The target was an IS110 family transposase from Burkholderia cenocepacia, possibly just one domain of it: MSQPVFVGIDVAKDSVEVCCSDTSTHAFENTEAEHAKLLRWLRRKTVTLVILEATGGYERACAVALAGAGLPVSVI

The starting binder was a 118-residue nanobody: EVQLQESGGGLVQAGGSLRLSCAASGSDYSFIFMGWYRQAPGKQREVVAVISSNGITNYVDSVKGRFTISRDNAKNTVYLQMNSLKPEDTAVYYCNVFYFGKGFKPEWGKGTLVTVSS

Predicted complex (target, then binder):
């Protein structure tokens, strides 16, 4: 039974901190390789919304990676 | 520090309705999403319903069509309208919130008990 999941992502210069509505959490580095790991981790879930906060550009690479993979990303 | 207070639980017969409330106080945070969770005796806590800051909702399949989550952003309060209650809905219901910089509140509240008798 899959549960729909909202995902909140806090992106800083060197880190990506992820919190899901299923209460799971994970931390990644803010690099292209680590964004790929984040995407693989999220693909194990039924993700229905991903929210990132704009942080002056540090968030853009992560947001592009997730949106390019078809996840429903909203940057706020 | 955010403080969460769940209320609205009680004893109700199957087919009945209850409305749960959860007020968040302590600081002026902008919550990205708020949610209701429940834990029945001997079971793991599960998500029941979640609502985003822009009003998008998700529900676990077992409550779709019976439960409605809503939020009042001015009061930082999330509600769960529970209709057509079944004995399987018996659980302690908890709320939690997510906001940037902190993630989920690390401590769960005491919750509010919902008992549905047949």
């Amino acid at each position: 039974m899959s549960q729909p999941v909202f995902v909140g992502i806090d992106v800083a210069k060197d880190s990506v901190e992820v919190c899901c509505s299923d209460t799971s959490t994970h931390a990644f580095e803010n690099t292209e390789a680590e964004h790929a790991k984040l995407l693989r981790w999220l693909r194990r879930k039924t993700v229905t919304l991903v929210i990132l906060e704009a942080t002056g550009g540090y968030e853009r690479a992560c947001a592009v990676a997730l949106a390019g993979a078809g996840l429903p990303v909203s940057v706020i | 520090e955010v403080q969460l207070q769940e209320s609205g639980g009680g004893l109700v017969q199957a087919g009945g309705s209850l409305r749960l409330s959860c007020a968040a106080s302590g600081s002026d945070y902008s919550f990205i999403f708020m949610g209701w969770y429940r834990q029945a005796p001997g079971k793991q806590r599960e998500v029941v319903a979640v609502i985003s800051s822009n009003g998008i909702t998700n529900y676990v399949d077992s409550v779709k069509g019976r439960f409605t989550i809503s939020r009042d952003n001015a009061k930082n309060t999330v509600y769960l309208q529970m209709n057509s209650l079944k004995p399987e809905d018996t659980a302690v219901y908890y709320c939690n919130v997510f906001y940037f910089g902190k993630g989920f509140k690390p401590e769960w509240g005491k919750g509010t008990l919902v008992t549905v008798s047949s």

The site lay mostly on target strands, around V7 to D10, C19 to T23, L49 to E53 and I76, with loop residues such as F6 and S21 alongside. All three of the nanobody's binding loops (CDRs) touched it, as did part of the framework. Numbering runs sequentially along each chain and follows no antibody scheme.

Every structure and effect on binding here was a computed estimate, and none was measured. Each design was built on and compared with the baseline, meaning the best design up to that point.

## Design 1: F98R

The binder's F98, in CDR3, lay against target G8 and C19. Predicted binding improved after F98R, which became the baseline.

R98 kept only C19, but nearby the binder's F33 reached target C19, its F100 reached I51 and its F104 reached E17, while a few other contacts lapsed. Arginine's flexible, greasy stem can partly replace a ring, and it may have let these aromatic neighbours settle better.

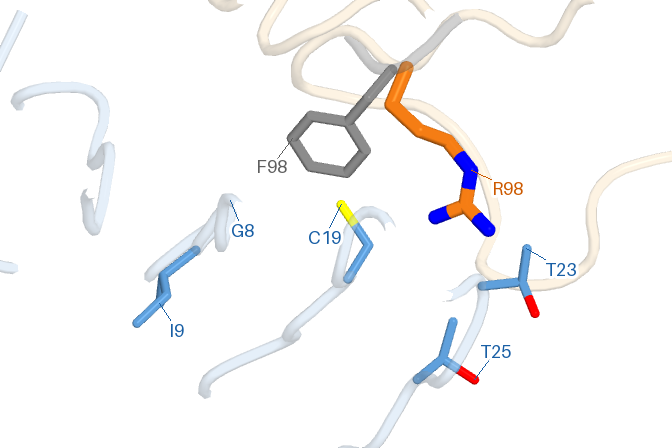
F98R near target G8, I9 and C19, with the old side chain gray, the new one orange and target residues blue. In every panel, a dashed line is a polar contact in that particular model; the text follows the consensus of the predictions, so the two can differ.

## Design 2: F100Y+F104P

In CDR3, F100 contacted target I9, I51, L52, E53 and I76, and F104 contacted target E17 and V18. According to the prediction, F100Y+F104P made the binder far worse at holding the target, and both mutations were dropped.

Y100 lost target I9 and L52, and P104 made no lasting contact. Tyrosine adds a polar hydroxyl, while proline removes the aromatic ring and constrains the backbone. Either could have been responsible.

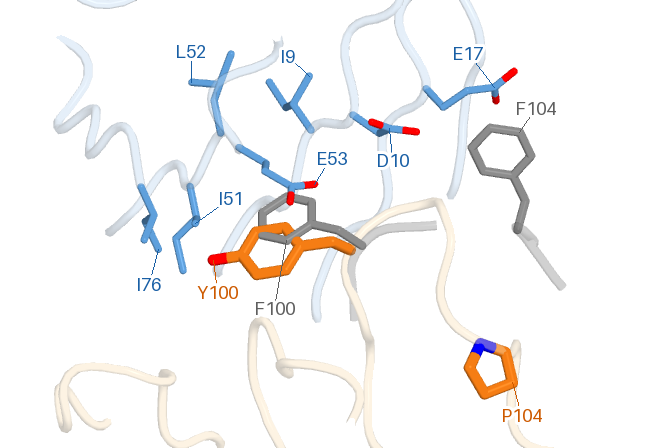
F100Y+F104P with target I9, D10, E17, I51, L52, E53 and I76.

## Design 3: K102G

The binder's K102, also in CDR3, had no stable contact with the target. K102G was predicted to make it bind better and joined the baseline.

G102 made no stable contact either, and the backbone hydrogen bond from binder G101 to target D10 disappeared, so the contacts did not explain the gain. Glycine allows backbone angles that lysine disfavors, which may have eased the loop's turn.

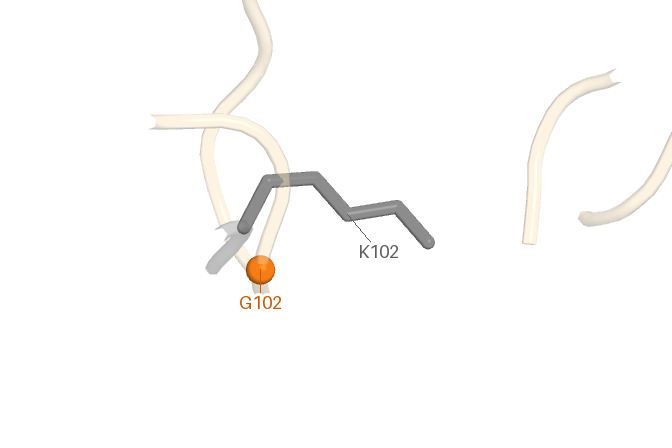
K102G, with no target residue close enough to be drawn.

## Design 4: I56Y

In CDR2, I56 rested on target F6. Swapping in I56Y left an about equally good binder in the model, so the baseline kept isoleucine.

Y56 rested on the same target ring. Binder N58 gained a hydrogen bond to the backbone of target P4 but stopped packing against T48. The larger side chain found no new partner, which probably explains why little changed.

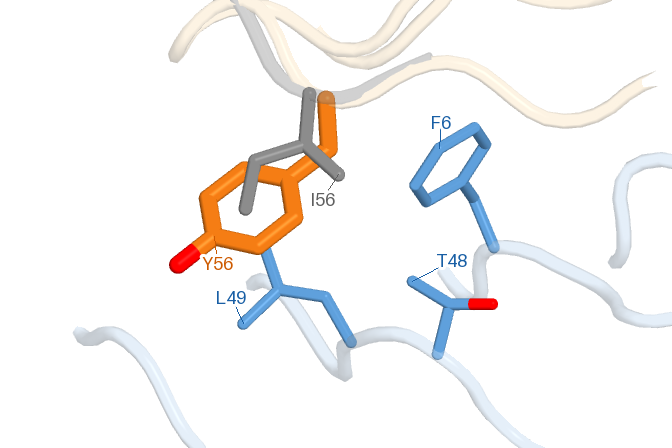
I56Y beside target F6, T48 and L49.

## Design 5: S30Y

The binder's S30, in CDR1, only grazed target E53. The short version for S30Y was likely no change in binding, and it was not kept.

Y30 reached target I76, but this contact at the rim of the site apparently added little.

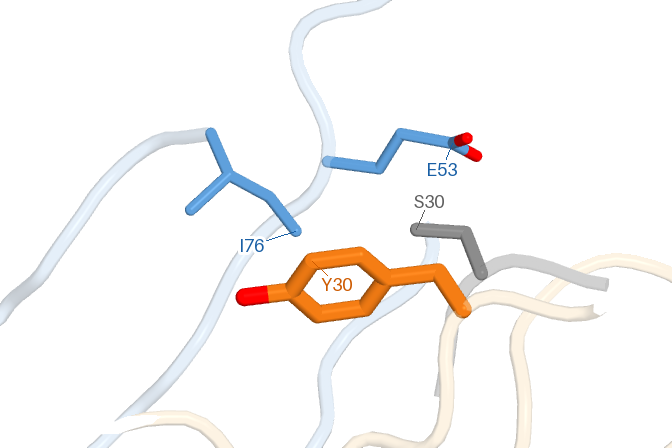
S30Y with target E53 and I76.

## Design 6: Y59F+F100Y

Y59 in CDR2 brushed target Q3, while F100 in CDR3 contacted target D10, I51, L52, E53 and I76. Modelled binding deteriorated sharply after Y59F+F100Y, and the baseline stood.

F59 had no steady partner, and Y100 retained only target D10 and E53, losing its hydrophobic partners. Both designs containing F100Y had fared badly, suggesting that a hydroxyl suited this patch poorly, although the mutation was not tested alone.

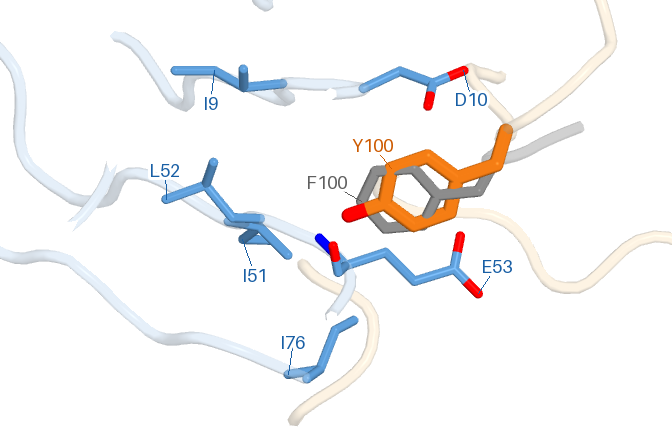
F100Y with target I9, D10, I51, L52, E53 and I76.

## Design 7: F104V

By now the binder's F104 spanned two target strands, touching G8, I9 and D10 on one and E17, V18 and C19 on the other. The prediction was that F104V made the binder worse at holding the target, so it was set aside.

V104 touched only target E17 and T25. A flat ring can lie close to the backbone over a glycine such as G8, and valine was probably too short to do so. The return of the hydrogen bond from binder G101 to target D10 did not compensate.

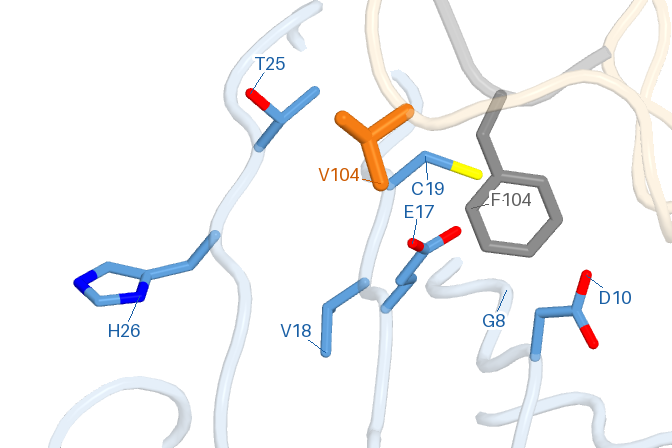
F104V with target G8, D10, E17, V18, C19 and T25.

## Design 8: I56E+N58L

In CDR2, I56 touched target F6, while N58 lay against target P4, F6 and T48 and hydrogen-bonded to T48. I56E+N58L was predicted to make the nanobody bind better, and both mutations entered the baseline.

E56 contacted target F6 and L49, and L58 contacted V5 and F6. Binder F33 took over target G8 and I51 from its neighbour I32, and G101 regained its bond to target D10. Leucine plausibly suited the greasy surface, and glutamate could pack with its stem while leaving its charge in water. Neither mutation could be credited separately.

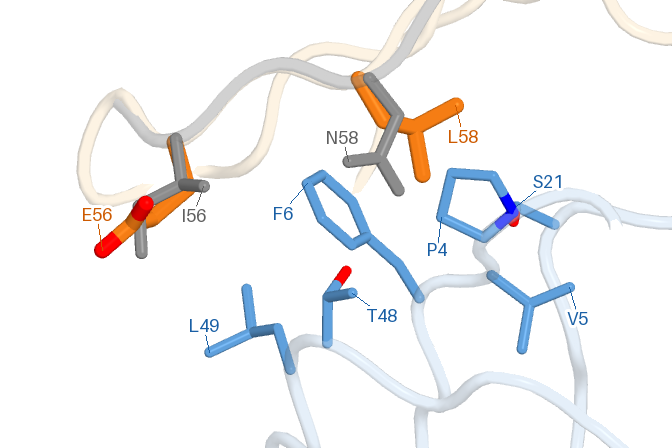
I56E+N58L with target P4, V5, F6, S21, T48 and L49.

## Design 9: F104I

The binder's F104 still covered target G8 to D10 and E17 to C19. Swapping in F104I left a weaker predicted binder, and the phenylalanine stayed.

I104 reached target E17, V18 and T25 but missed the G8 strand, and binder F33 slipped off target G8 and I51. As with valine, being hydrophobic was apparently not enough without the ring's shape and reach.

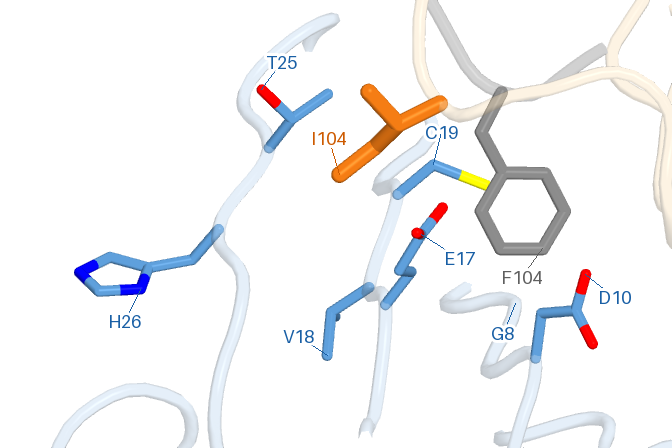
F104I with target G8, D10, E17, V18, C19 and T25.

## Design 10: E56Q+G101S

E56 in CDR2 lay on target F6 and L49, and the backbone of G101 in CDR3 hydrogen-bonded to target D10. For E56Q+G101S the verdict was likely worse binding, and neither was retained.

Q56 kept only target L49. S101 had no stable contact, the bond to target D10 passed to binder G103, and F100 lost target L52. Serine may have reshaped the turn, but the change at position 56 could also have mattered.

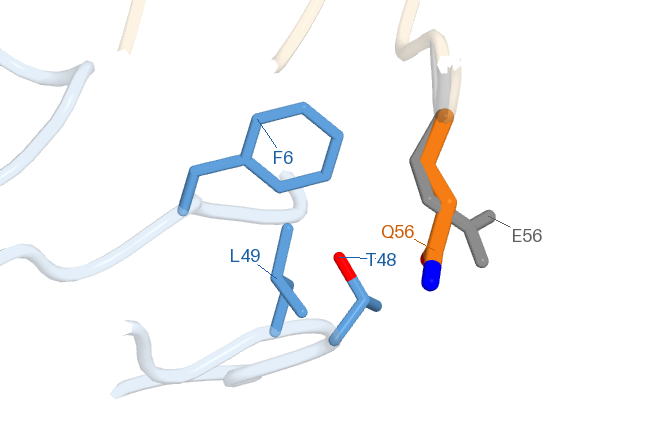
E56Q beside target F6, T48 and L49.

## Design 11: F104Y

This mutation added a hydroxyl to the binder's F104, the ring lying across the target's G8 and C19 strands. Computed binding deteriorated greatly after F104Y, which was discarded.

Y104 had no steady contact at all, and binder F33 again lost target G8 and I51. The ring's tip probably sat where a hydroxyl had no room or no hydrogen-bonding partner.

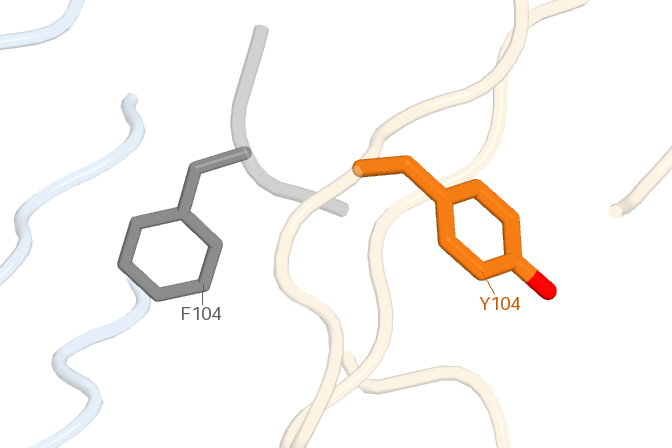
F104Y, with the old binder laid onto the new pose and no target residue close enough to be drawn.

## Design 12: F33Y

F33 in CDR1 sat among target F6, V7, G8, C19 and I51. According to the prediction, F33Y made the binder much worse at holding the target, so the baseline was unchanged.

Y33 formed hydrogen bonds to the backbone of target C20 and S21 but left V7, G8 and I51. Binder R98 lost a hydrogen bond it had been making to the same C20 backbone. The hydroxyl seems to have drawn the ring off its hydrophobic seat and competed with the arginine.

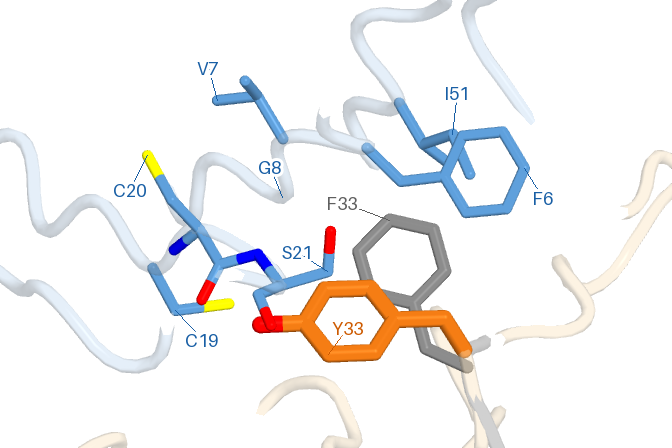
F33Y with target F6, V7, G8, C19, C20, S21 and I51.

## Design 13: S53G

The binder's S53, in CDR2, only skimmed target I51 and I76. S53G was predicted to make it bind far worse and was not adopted.

G53 had no lasting contact, and binder F33 gave up target G8 and I51 to I32. Serine's own faint contacts hardly explained so large a loss. It may have steadied CDR2 and the adjacent CDR1.

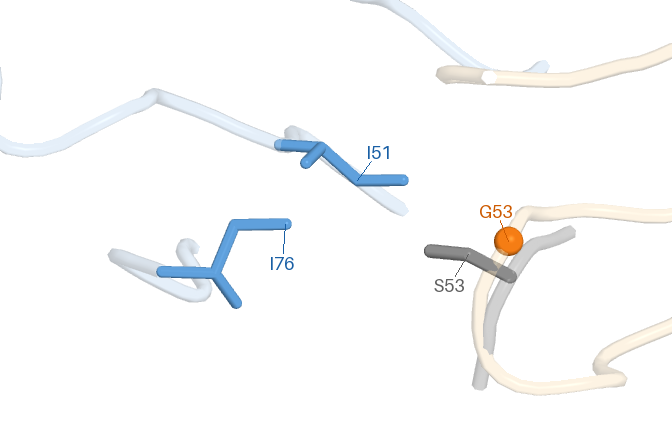
S53G near target I51 and I76.

## Design 14: F100M

The binder's F100 lay on target D10, I51, L52, E53 and I76. Swapping in F100M left a far weaker binder in the model, and it was dropped.

M100 kept most of these partners, exchanging target I76 for I9. Binder F33 lost target I51, and R98 lost its bond to target C20. A flexible chain could touch much the same residues, but probably could not brace the interface like a rigid ring.

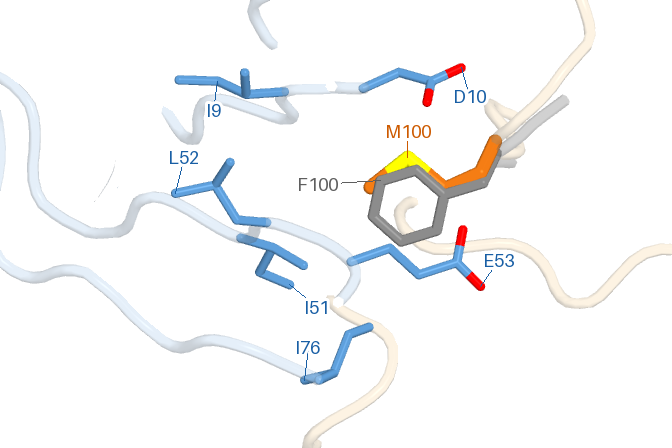
F100M with target I9, D10, I51, L52, E53 and I76.

## Design 15: F100G

This mutation removed the binder's F100 side chain from the same target patch, between D10 and I76. In short, F100G likely meant much worse binding, and the baseline held.

G100 merely grazed target E53. Binder R98 and G101 lost their hydrogen bonds, although G103 picked up target D10. The patch was presumably left uncovered and the loop looser.

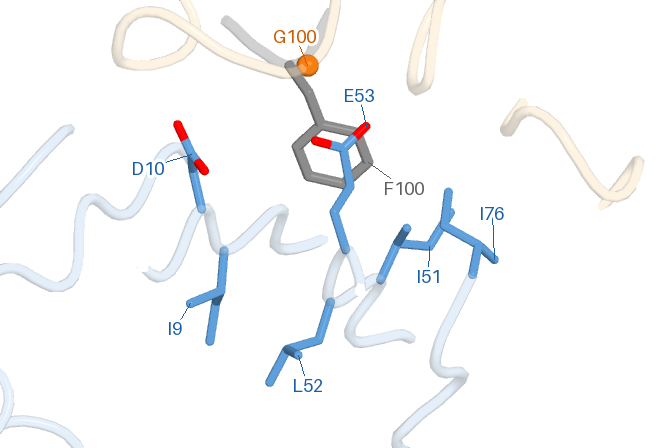
F100G with target I9, D10, I51, L52, E53 and I76.

## Design 16: T57Y+F104W

T57 in CDR2 brushed target F6, and F104 in CDR3 bridged the target's G8 and C19 strands. Predicted binding deteriorated after T57Y+F104W, and neither was carried forward.

Y57 still only brushed target F6. W104 kept all of phenylalanine's partners and added a hydrogen bond to the backbone of target E17, but binder F33 lost target I51 and G101 lost its bond to D10. The larger ring may have crowded its neighbours, though T57Y could not be ruled out.

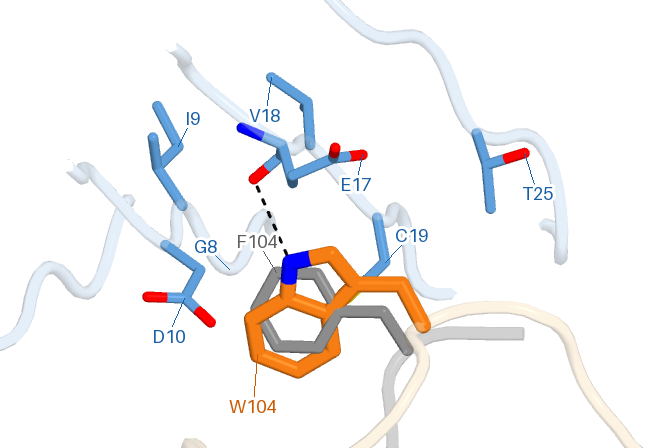
F104W with target G8, I9, D10, E17, V18, C19 and T25.

## Design 17: S52V

The binder's S52, in CDR2, lay against target F6. By the prediction, S52V made the binder far worse at holding the target, and serine stayed.

V52 kept target F6 and added I51, while binder F33 moved off target V7, G8 and I51 toward C20 and S21. The branched valine probably took space that the ring needed, and a new hydrogen bond from binder S30 to target E53 did not make up for it.

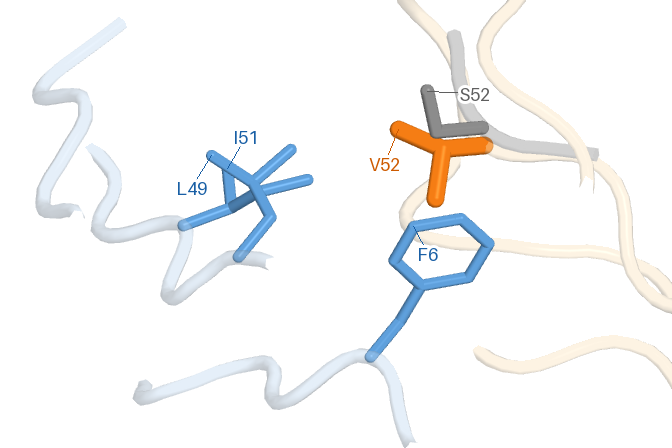
S52V with target F6, L49 and I51.

## The resulting binder

The best design overall was design 8, carrying I56E+N58L+F98R+K102G: EVQLQESGGGLVQAGGSLRLSCAASGSDYSFIFMGWYRQAPGKQREVVAVISSNGETLYVDSVKGRFTISRDNAKNTVYLQMNSLKPEDTAVYYCNVRYFGGGFKPEWGKGTLVTVSS

It was predicted to bind far better than the starting nanobody, with a confidently modelled interface.

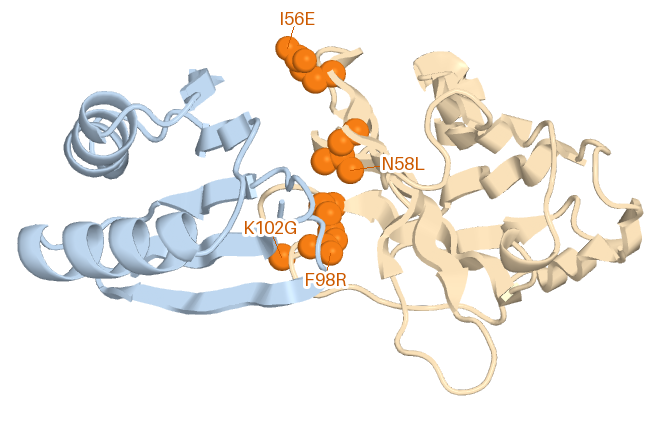
The final complex, with the target pale blue, the binder pale orange and side chains that differ from the start shown as orange spheres.

## What this target wants

The predictions favored three binder phenylalanines across the target's strands: F33 over target F6 to G8, C19 and I51; F100 on D10, I51 to E53 and I76; and F104 between the G8 and C19 strands. Every design that replaced one fared worse, even when it gained hydrogen bonds. Tyrosine was especially disfavored at 33 and 104, and probably at 100. Aliphatic side chains were poor substitutes at 100 and 104.

Around those rings, the predictions favored arginine at binder position 98, by target C19 and C20, and glycine at 102. They also favored E56 and L58 as a pair around target F6. Serine was best kept at binder positions 52 and 53, and probably glycine at 101, while extra bulk at 30 or 56 brought no clear gain. Framework Y37 and W108 supported the interface at target S21 and T23 but were never varied. The main things to avoid were losing a ring, giving it a hydroxyl, or crowding it off the strands.